# Swapping side chains in a minibinder against a PUM-HD protein

The target was a PUM-HD domain-containing protein from Mesangiospermae.

Target sequence: MAQDQNGCRWLQRIFDEGTSEDVQIIFNEIIDHVVTLMLKPFGNYVIQKLLDVCNEEQRLQIVFMVTKEPGQLVGICLNTYGTRAAQKLIETLKTRQQILFVVSSLKPGFLDLVKDQNGNHVIQRCLQCLSNEDKKFIFDAAAKFCVEIATHRHGCCVIQRCITHSTGNIETN

Starting binder: DMEYVLEVILRLTLIRVAYLRRKTREYRREGDKKNERRAQRDARMFSRAARRLARLLARERRKNQ

Modelled complex:
Amino acid sequence: MAQDQNGCRWLQRIFDEGTSEDVQIIFNEIIDHVVTLMLKPFGNYVIQKLLDVCNEEQRLQIVFMVTKEPGQLVGICLNTYGTRAAQKLIETLKTRQQILFVVSSLKPGFLDLVKDQNGNHVIQRCLQCLSNEDKKFIFDAAAKFCVEIATHRHGCCVIQRCITHSTGNIETN
Amino acid sequence: DMEYVLEVILRLTLIRVAYLRRKTREYRREGDKKNERRAQRDARMFSRAARRLARLLARERRKNQ
């Protein structure tokens, strides 16, 4: 426990203080293990920090690793530790290609995500961070599964977020 | 399209209200006063949100004419 915690703090300090060359070296060592790390108590924190400091090419590689297997990103989102890394990933998406890979991977698991204690937070982060065009998949799915979402405990959290975004944007006018 | 988005959110909200009103009646029959009051309070909150959403939707529809 303490050794794992101390190792994670060391890596986080390198990401905070290190050069781009230092970041690239660490990235090369961990990229093949990114999915495994996202699912771990301390590893997910390392991945969150990497997402804060990585360049666009590195971020695209992370996106590819988490989306290349069907259902993999959804599985990460449902995990207690993975949901935090997935939310950070959503917050840091920059390019059209990154967004399309992620959205395409989330769509098939949308209902499972909305109904889950961990996964619903990823959908909420999408509502907060994505453009209106890119979050349209959420409203399309909500229209399709409206009864299932509206009558579920965690589905109501997504409804409240939708209301806040819609009324906040309009009421300030 | 904001009109479409508001329509979807309003539909979800109205279904949630109907669900909560049914749960309120069920808790009342069971004698579960704590959950009855909570469900009723939440139904009122979502009902107010639904009225706000309906007004916003009407305004958005006028813009799109």
């Amino acid at each position: 426990m303490a050794q794992d915690q101390n190792g994670c703090r060391w890596l986080q300090r390198i990401f905070d203080e290190g050069t781009s060359e230092d970041v690239q070296i660490i990235f090369n060592e961990i990229i093949d293990h990114v999915v495994t790390l996202m699912l771990k108590p301390f590893g997910n924190y390392v991945i969150q920090k990497l997402l804060d400091v990585c360049n666009e090419e590195q971020r695209l590689q992370i996106v590819f690793m988490v989306t290349k297997e069907p259902g993999q990103l959804v599985g990460i989102c449902l995990n207690t530790y993975g949901t935090r890394a997935a939310q950070k990933l959503i917050e840091t998406l920059k390019t059209r290609q990154q967004i399309l890979f992620v959205v395409s991977s989330l769509k098939p698991g949308f209902l499972d995500l909305v109904k889950d204690q961990n996964g619903n937070h990823v959908i909420q982060r999408c509502l907060q961070c994505l453009s209106n065009e890119d979050k349209k998949f959420i409203f399309d799915a909500a229209a399709k599964f409206c009864v299932e979402i509206a009558t579920h405990r965690h589905g109501c959290c997504v409804i409240q977020r939708c209301i806040t975004h819609s009324t906040g944007n309009i009421e300030t006018n | 399209d904001m009109e479409y988005v508001l329509e979807v959110i309003l539909r979800l909200t109205l279904i949630r209200v109907a669900y909560l009103r049914r749960k309120t009646r069920e808790y009342r029959r069971e004698g579960d006063k704590k959950n009855e009051r909570r469900a009723q309070r939440d139904a009122r909150m979502f009902s107010r949100a639904a009225r706000r959403l309906a007004r916003l939707l009407a305004r958005e529809r006028r813009k799109n004419q």

All complexes described here were modeled, and every binding outcome is a prediction drawn from those models, not a measurement.

## Arg11Phe/Arg16Ile

In the starting binder, the first incumbent, both arginines sat on helix 1. Arg11 grazed target Ala143 and Cys146, while Arg16 hydrogen-bonded to the backbone of target Ala150 and packed against Cys156. The swaps were predicted to weaken binding greatly, leaving no reliable pose. Isoleucine cannot donate a side-chain hydrogen bond, which may explain part of the loss.

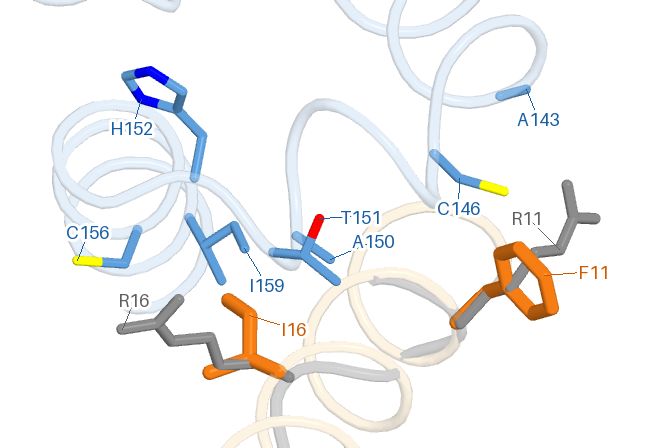
Arg11Phe/Arg16Ile overlaid on the incumbent's pose near target Cys146, Ala150 and Cys156, with old side chains gray, new ones orange and target residues blue. The close-ups each come from a single predicted structure, whose polar contacts are dashed; the text goes by what most predictions agree on, which may be fewer bonds.

## Arg11Phe/Ile15Arg

This design paired the same Arg11 swap with one at Ile15, which lay against target Cys146, Val147 and Ala150. Predicted binding weakened sharply. The binder took a different pose, with Phe11 making no lasting contact and Arg15 forming a salt bridge to target Asp22. The original nonpolar patch probably suited a charge poorly.

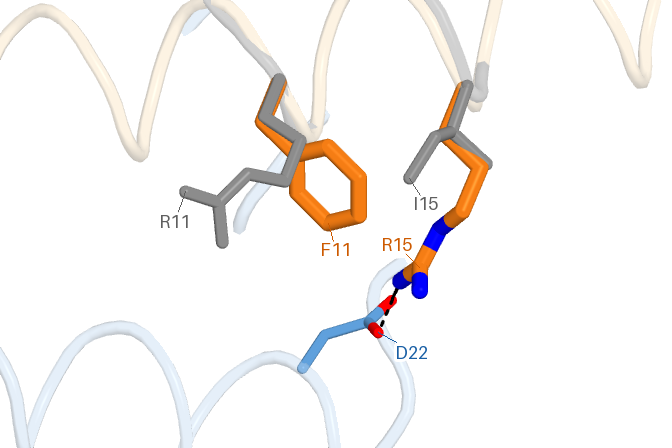
Arg11Phe/Ile15Arg with target Asp22, the old binder overlaid on the variant's pose.

## Met2Pro/Phe46Trp

Met2, at the start of helix 1, touched target Ile170; Phe46, on helix 2, rested on target Gln160 and Ile163. This pair was predicted to strengthen binding and became the incumbent.

Pro2 had no steady contact, but Trp46 kept both partners and added target Ile159. Binder Leu53 also took over from Ala49 against target Ile163. The broader indole ring plausibly buried more nonpolar surface, though neither swap was tested alone.

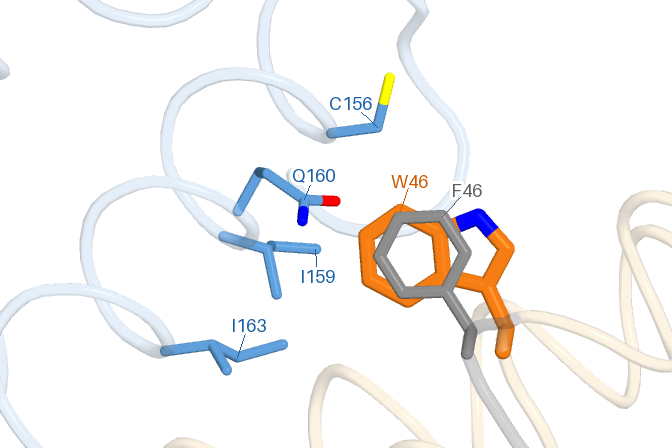
Phe46Trp beside target Ile159, Gln160 and Ile163.

## Ile15Leu/Arg59Glu

Ile15 covered target Cys146, Val147 and Ala150, whereas Arg59 on helix 2 had no regular partner. The models predicted weaker binding, so the incumbent stayed. Leu15 touched the same residues and Glu59 remained free, so the contacts did not explain the decline. Altered branching or the reversed charge could have mattered.

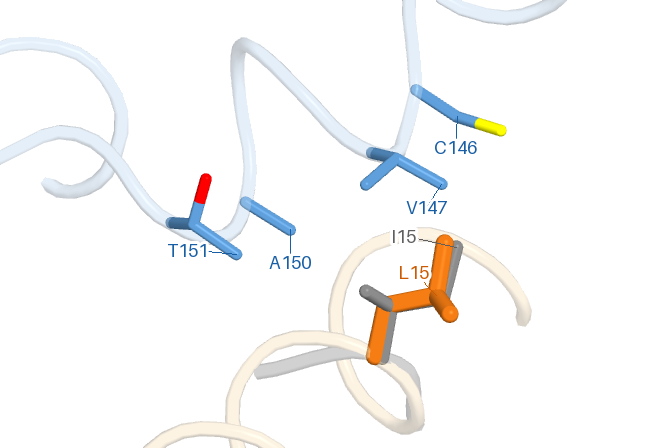
Ile15Leu beside target Cys146, Val147 and Ala150.

## Val8Asn/Leu56Met

Val8 on helix 1 nestled against target Ala142 and Ala143, and Leu56 on helix 2 met target Thr167. Binding was predicted to weaken severely, and no dependable pose emerged. Burying asparagine's amide against alanine methyl groups would sacrifice hydrogen bonds to water, a likely cost.

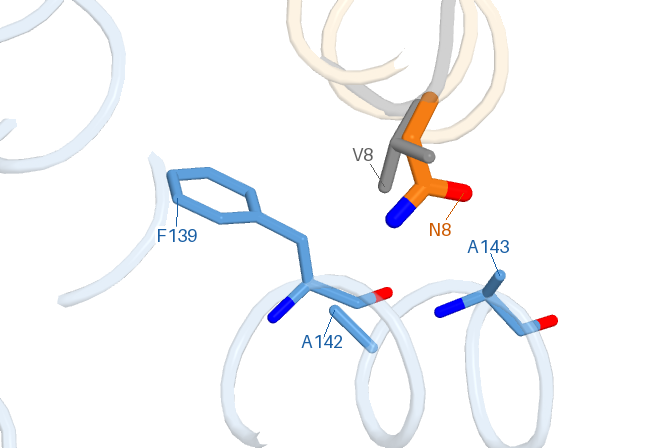
Val8Asn overlaid on the incumbent's pose near target Ala142 and Ala143.

## Ala49Gly/Glu60Leu

On helix 2, Ala49 only brushed target Ile163, and Glu60 had no steady contact. Predicted binding was essentially unchanged, and the incumbent was retained. Neither new residue engaged the target, although binder Leu56 picked up target Glu171. The old side chains had apparently contributed little.

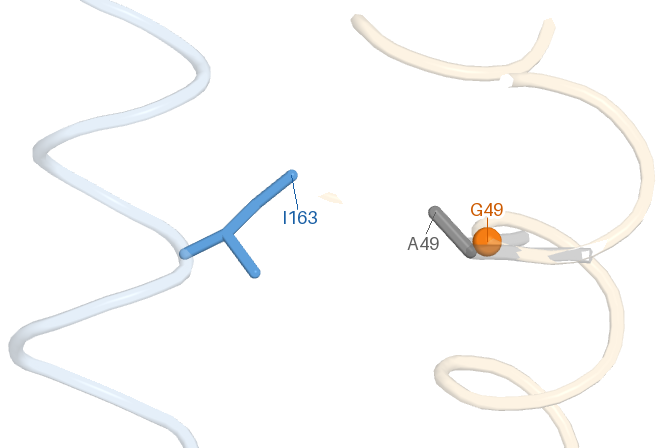
Ala49Gly beside target Ile163.

## Tyr4Leu/Ile9Leu

Tyr4 on helix 1 hydrogen-bonded to target Asp140, while Ile9 fitted among target Phe139, Cys162 and Ile163. A large weakening was predicted, with no trustworthy pose. Leucine lacks tyrosine's hydroxyl and branches farther from the backbone than isoleucine, so either anchor could have suffered.

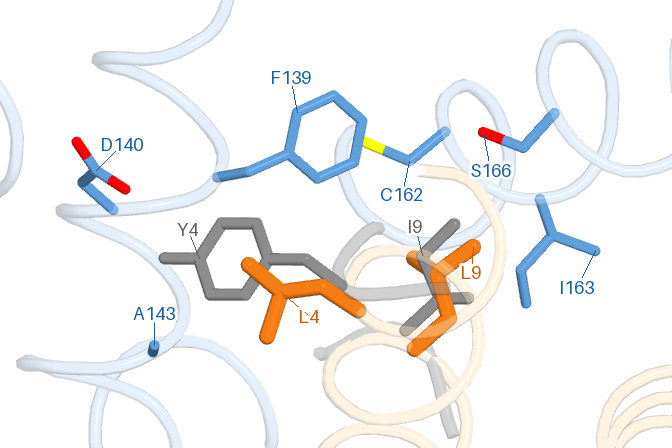
Tyr4Leu/Ile9Leu near target Phe139, Asp140, Cys162 and Ile163.

## Ile9Trp/Tyr19Gly

Ile9 occupied that same hydrophobic site, and Tyr19, farther along helix 1, leaned on target Thr151. These swaps were predicted to weaken binding drastically, and the binder's placement became uncertain. Tryptophan may have overfilled the site, while glycine removed a contacting ring and tends to loosen helices.

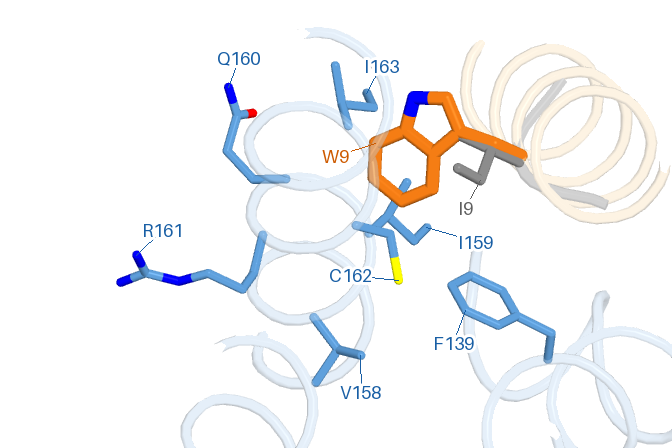
Ile9Trp overlaid on the incumbent's pose near target Phe139, Cys162 and Ile163.

## Ile15Arg/Glu60Gly

Here Ile15, on the target's Cys146, Val147 and Ala150 patch, was replaced along with the noncontacting Glu60. The prediction was much weaker binding, without a convincing pose. Both designs carrying Arg15 had now lost the original arrangement, suggesting that this patch disfavored a long, charged side chain.

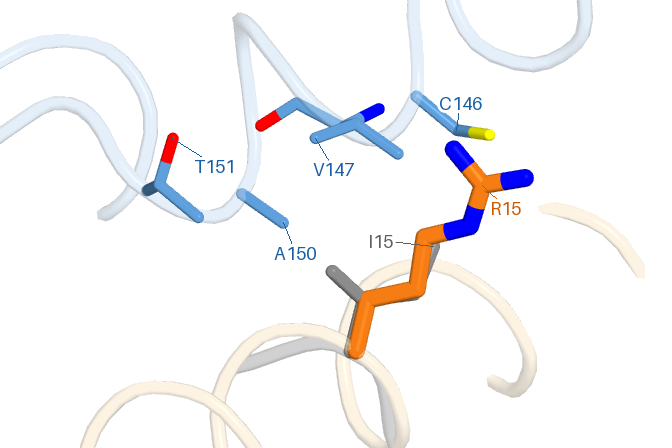
Ile15Arg overlaid on the incumbent's pose near target Cys146, Val147 and Ala150.

## Pro2Phe/Tyr4His

Pro2 had no consistent partner, and Tyr4 held its hydrogen bond to target Asp140. The pair was predicted to weaken binding. Phe2 merely skimmed target Ser166, His4 hardly reached Asp140, and binder Leu56 lost target Thr167. Histidine can donate a hydrogen bond but was perhaps too short here.

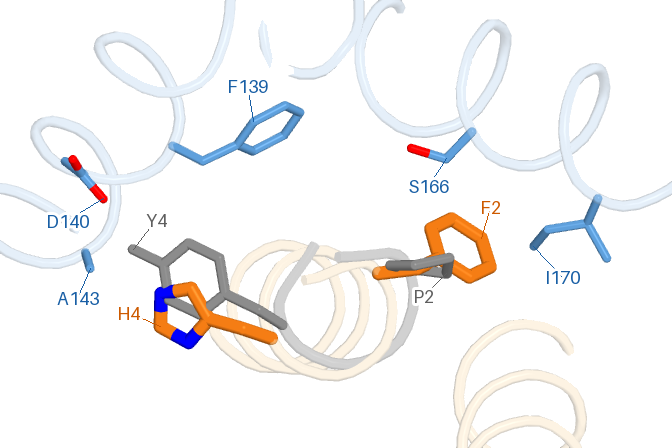
Pro2Phe/Tyr4His near target Asp140, Ser166 and Ile170.

## Tyr4Phe/Leu6Met

This design removed the Tyr4 hydroxyl that bonded to target Asp140 and replaced Leu6, which then lacked a steady contact. Weaker binding was predicted. Phe4 packed against target Phe139, Met6 grazed target Thr167, and binder Leu56 lost that threonine. Ring packing seemingly could not replace the hydrogen bond, consistent with the other Tyr4 swaps.

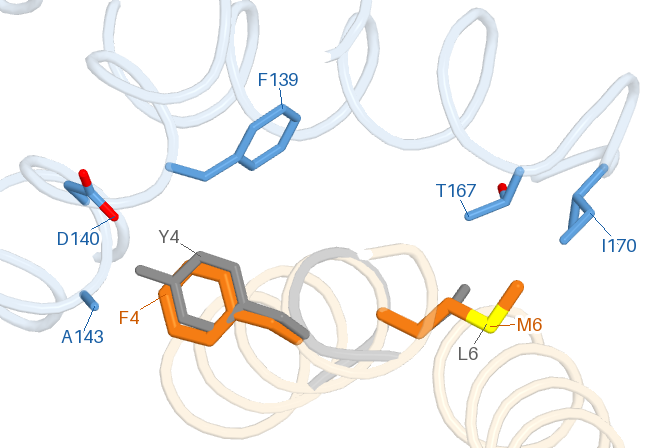
Tyr4Phe/Leu6Met near target Phe139, Asp140 and Thr167.

## Val8Ala/Ile9Ser

Together, Val8 and Ile9 covered target Phe139, Ala142, Ala143, Cys162 and Ile163. Shrinking both was predicted to weaken binding substantially.

Ala8 only brushed target Phe139. Ser9 touched target Ile163 and hydrogen-bonded to Ser166 and the Cys162 backbone, while binder Val5 and Leu6 also reached target Ser166. These new contacts apparently could not repay the lost hydrophobic burial.

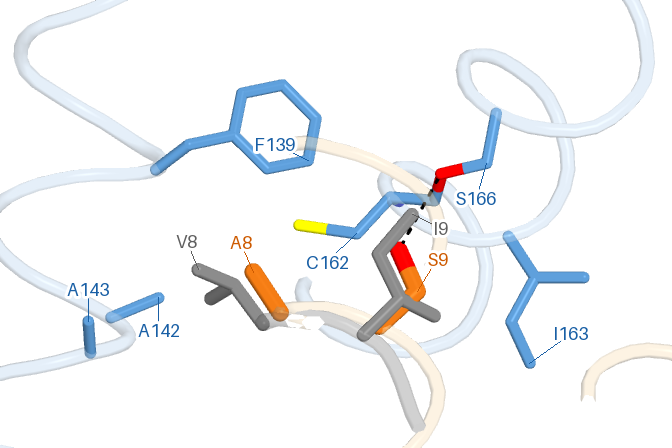
Val8Ala/Ile9Ser near target Phe139, Ala142, Cys162, Ile163 and Ser166.

## Ile9Leu/Leu12Tyr

Ile9 sat among target Phe139, Cys162 and Ile163; one turn along, Leu12 contacted target Cys146, Ile149 and Ile159. Predicted binding fell steeply, and no pose was well supported. Tyrosine may have crowded a leucine-sized hollow, but Leu9 had appeared in another large loss and could also have been responsible.

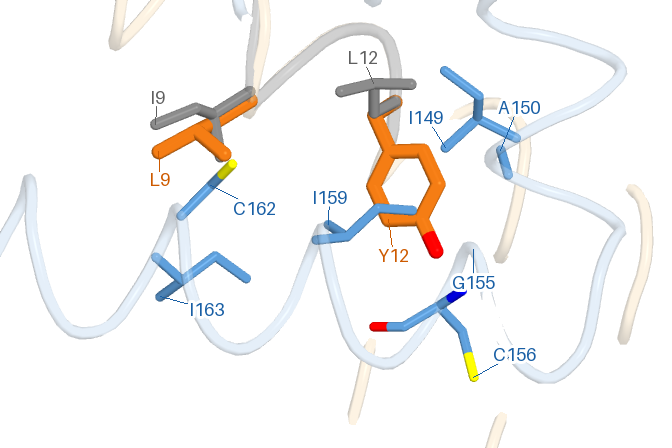
Ile9Leu/Leu12Tyr overlaid on the incumbent's pose near target Ile149, Ile159, Cys162 and Ile163.

## Val5Ile/Lys63Arg

Val5 on helix 1 lay against target Phe139, and Lys63, near the end of helix 2, had no lasting contact. The models predicted stronger binding, making this design the incumbent.

Ile5 kept the same partner, Arg63 had no steady contact in this model, and binder Leu56 shifted from target Thr167 to Glu171. Isoleucine's extra carbon may have fitted the aromatic ring more snugly, though the contacts did not settle the cause.

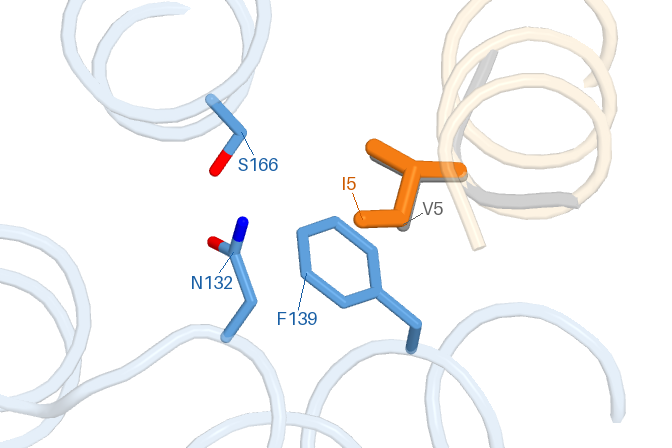
Val5Ile beside target Phe139.

## Ile5Tyr/Arg16Leu

Ile5 contacted target Phe139, while Arg16 bonded to the target's Ala150 backbone and lay along Cys156. The swaps were predicted to weaken binding markedly, leaving the pose unresolved. Leucine, like isoleucine earlier, could not supply that hydrogen bond, and tyrosine may have been too bulky at position 5.

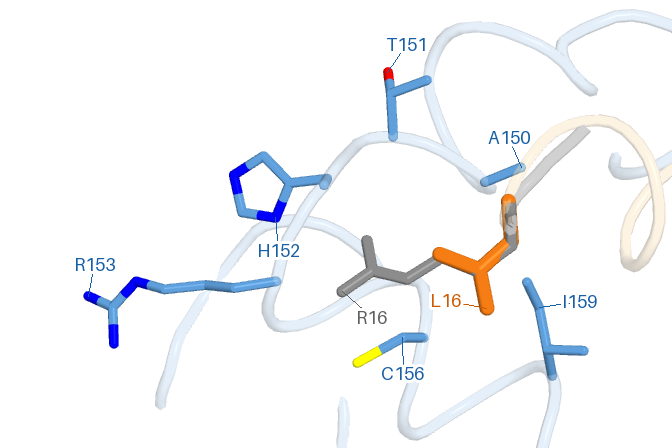
Arg16Leu overlaid on the incumbent's pose near target Ala150 and Cys156.

## Arg11Met/Trp46Asn

In this incumbent, Arg11 rested on target Cys146, and Trp46 on target Ile159 and Gln160. Far weaker binding was predicted, with no credible pose. Small, polar asparagine probably could not cover the ring's footprint, although every design that replaced Arg11 had also fared poorly.

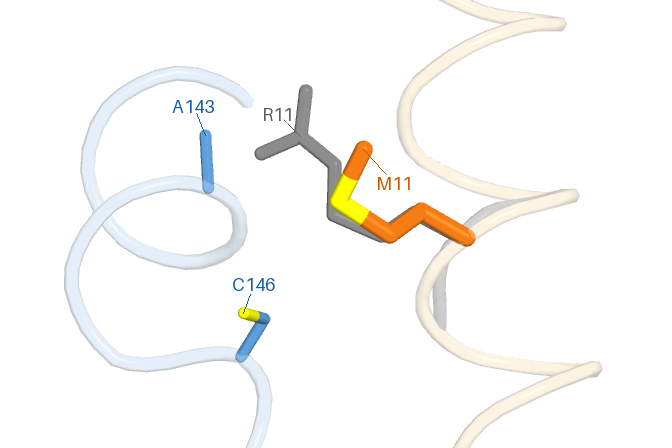
Arg11Met overlaid on the incumbent's pose near target Ala143 and Cys146.

## Thr24Val/Ala49Gln

Thr24 on helix 1 had no steady partner, and Ala49 scarcely reached target Ile163. This combination was predicted to strengthen binding and took over as incumbent.

Val24 stayed clear of the target, but Gln49 packed against Ile163, and binder Arg59 gained a hydrogen bond to the target's Ile170 backbone. Glutamine's methylene groups plausibly spanned a gap that alanine and glycine left open, though Val24 might have helped indirectly.

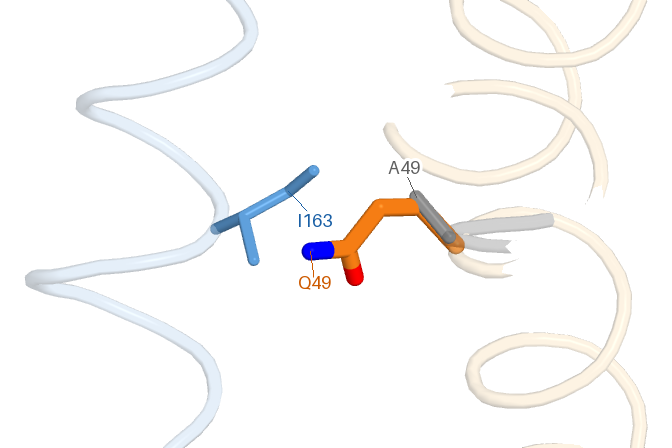
Ala49Gln beside target Ile163.

## Ser47Thr/Arg63Lys

Ser47 on helix 2 made no regular contact, while Arg63 now touched target Asn173. Predicted binding held about level, so the incumbent remained. Thr47 stayed unengaged, and Lys63 hydrogen-bonded to the Asn173 backbone. Either basic residue seemed acceptable, hinting that Ile5 had mattered more than Arg63 in their shared gain.

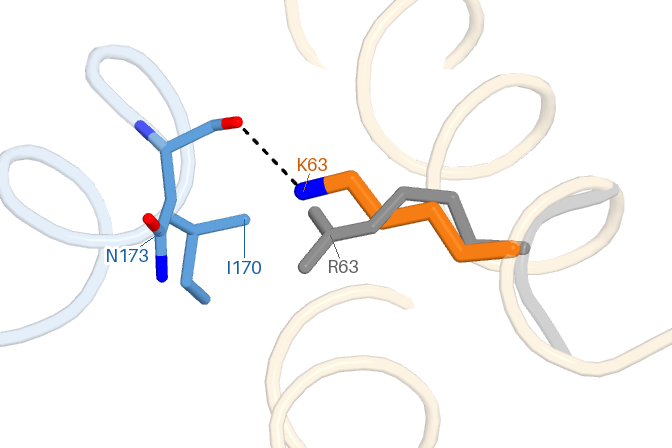
Arg63Lys near target Ile170 and Asn173.

## Arg16Leu/Arg52Phe

Arg16 bonded to the target's Ala150 backbone and packed against Ala150 and Cys156. Arg52 on helix 2 formed a salt bridge with target Glu171. Replacing both was predicted to weaken binding greatly, and no firm pose remained. Neither new side chain could make those polar links, though Leu16, seen in an earlier large loss, might have sufficed alone.

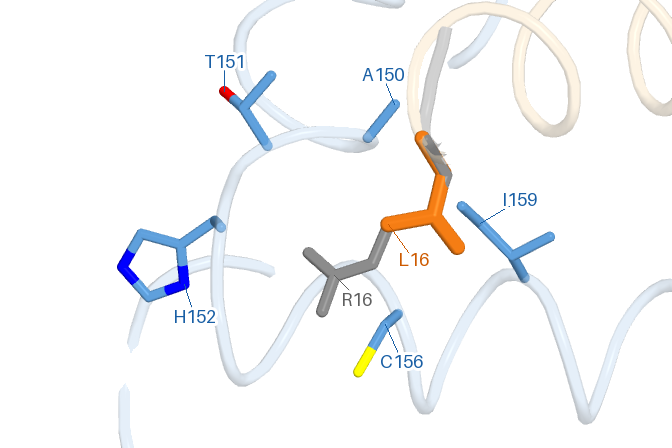
Arg16Leu overlaid on the incumbent's pose near target Ala150 and Cys156.

## The resulting binder

The best design carried Met2Pro/Val5Ile/Thr24Val/Phe46Trp/Ala49Gln/Lys63Arg. It was predicted to bind far more strongly than the starting binder, with a confidently modeled interface.

Final binder: DPEYILEVILRLTLIRVAYLRRKVREYRREGDKKNERRAQRDARMWSRQARRLARLLARERRRNQ

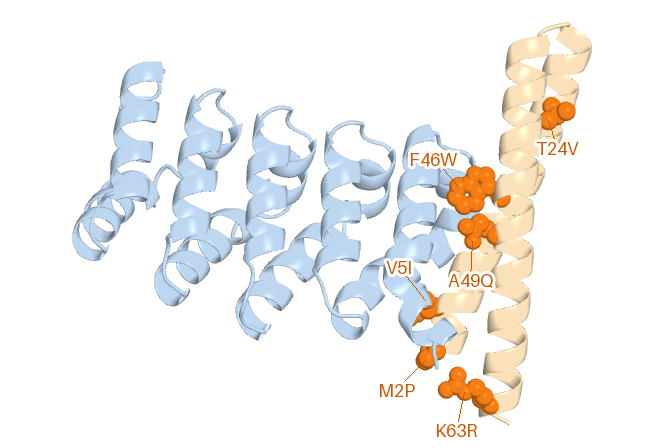
The final complex, with the target pale blue, the binder pale orange and side chains that differ from the start as orange spheres.

## What this target wants from a binder

The predictions favored a closely fitted aliphatic stripe on helix 1: Ile5 against target Phe139, Val8 over target Ala142 and Ala143, Ile9 among target Phe139, Cys162 and Ile163, Leu12 against target Cys146, Ile149 and Ile159, and Ile15 on target Cys146, Val147 and Ala150. Beside it, they favored hydrogen-bond donors with reach, Tyr4 for target Asp140 and Arg16 for the target's Ala150 backbone, along with Arg11 on target Cys146 and Tyr19 on target Thr151.

On helix 2, the models preferred a broad ring, Trp46, over target Ile159 and Gln160, with Gln49 and Leu53 covering target Ile163. Binder Arg52 and Arg59 supplied polar links around target Glu171, while positions 47, 60 and 63 appeared more tolerant.

Because swaps came in pairs, individual effects remained inferences. Still, the predictions argued against putting polar, charged or bulky aromatic residues in the aliphatic stripe, shrinking it, exchanging its isoleucines at 9 and 15 for leucine, or removing Tyr4's hydroxyl, the ring at 46 or the arginines at 11 and 16.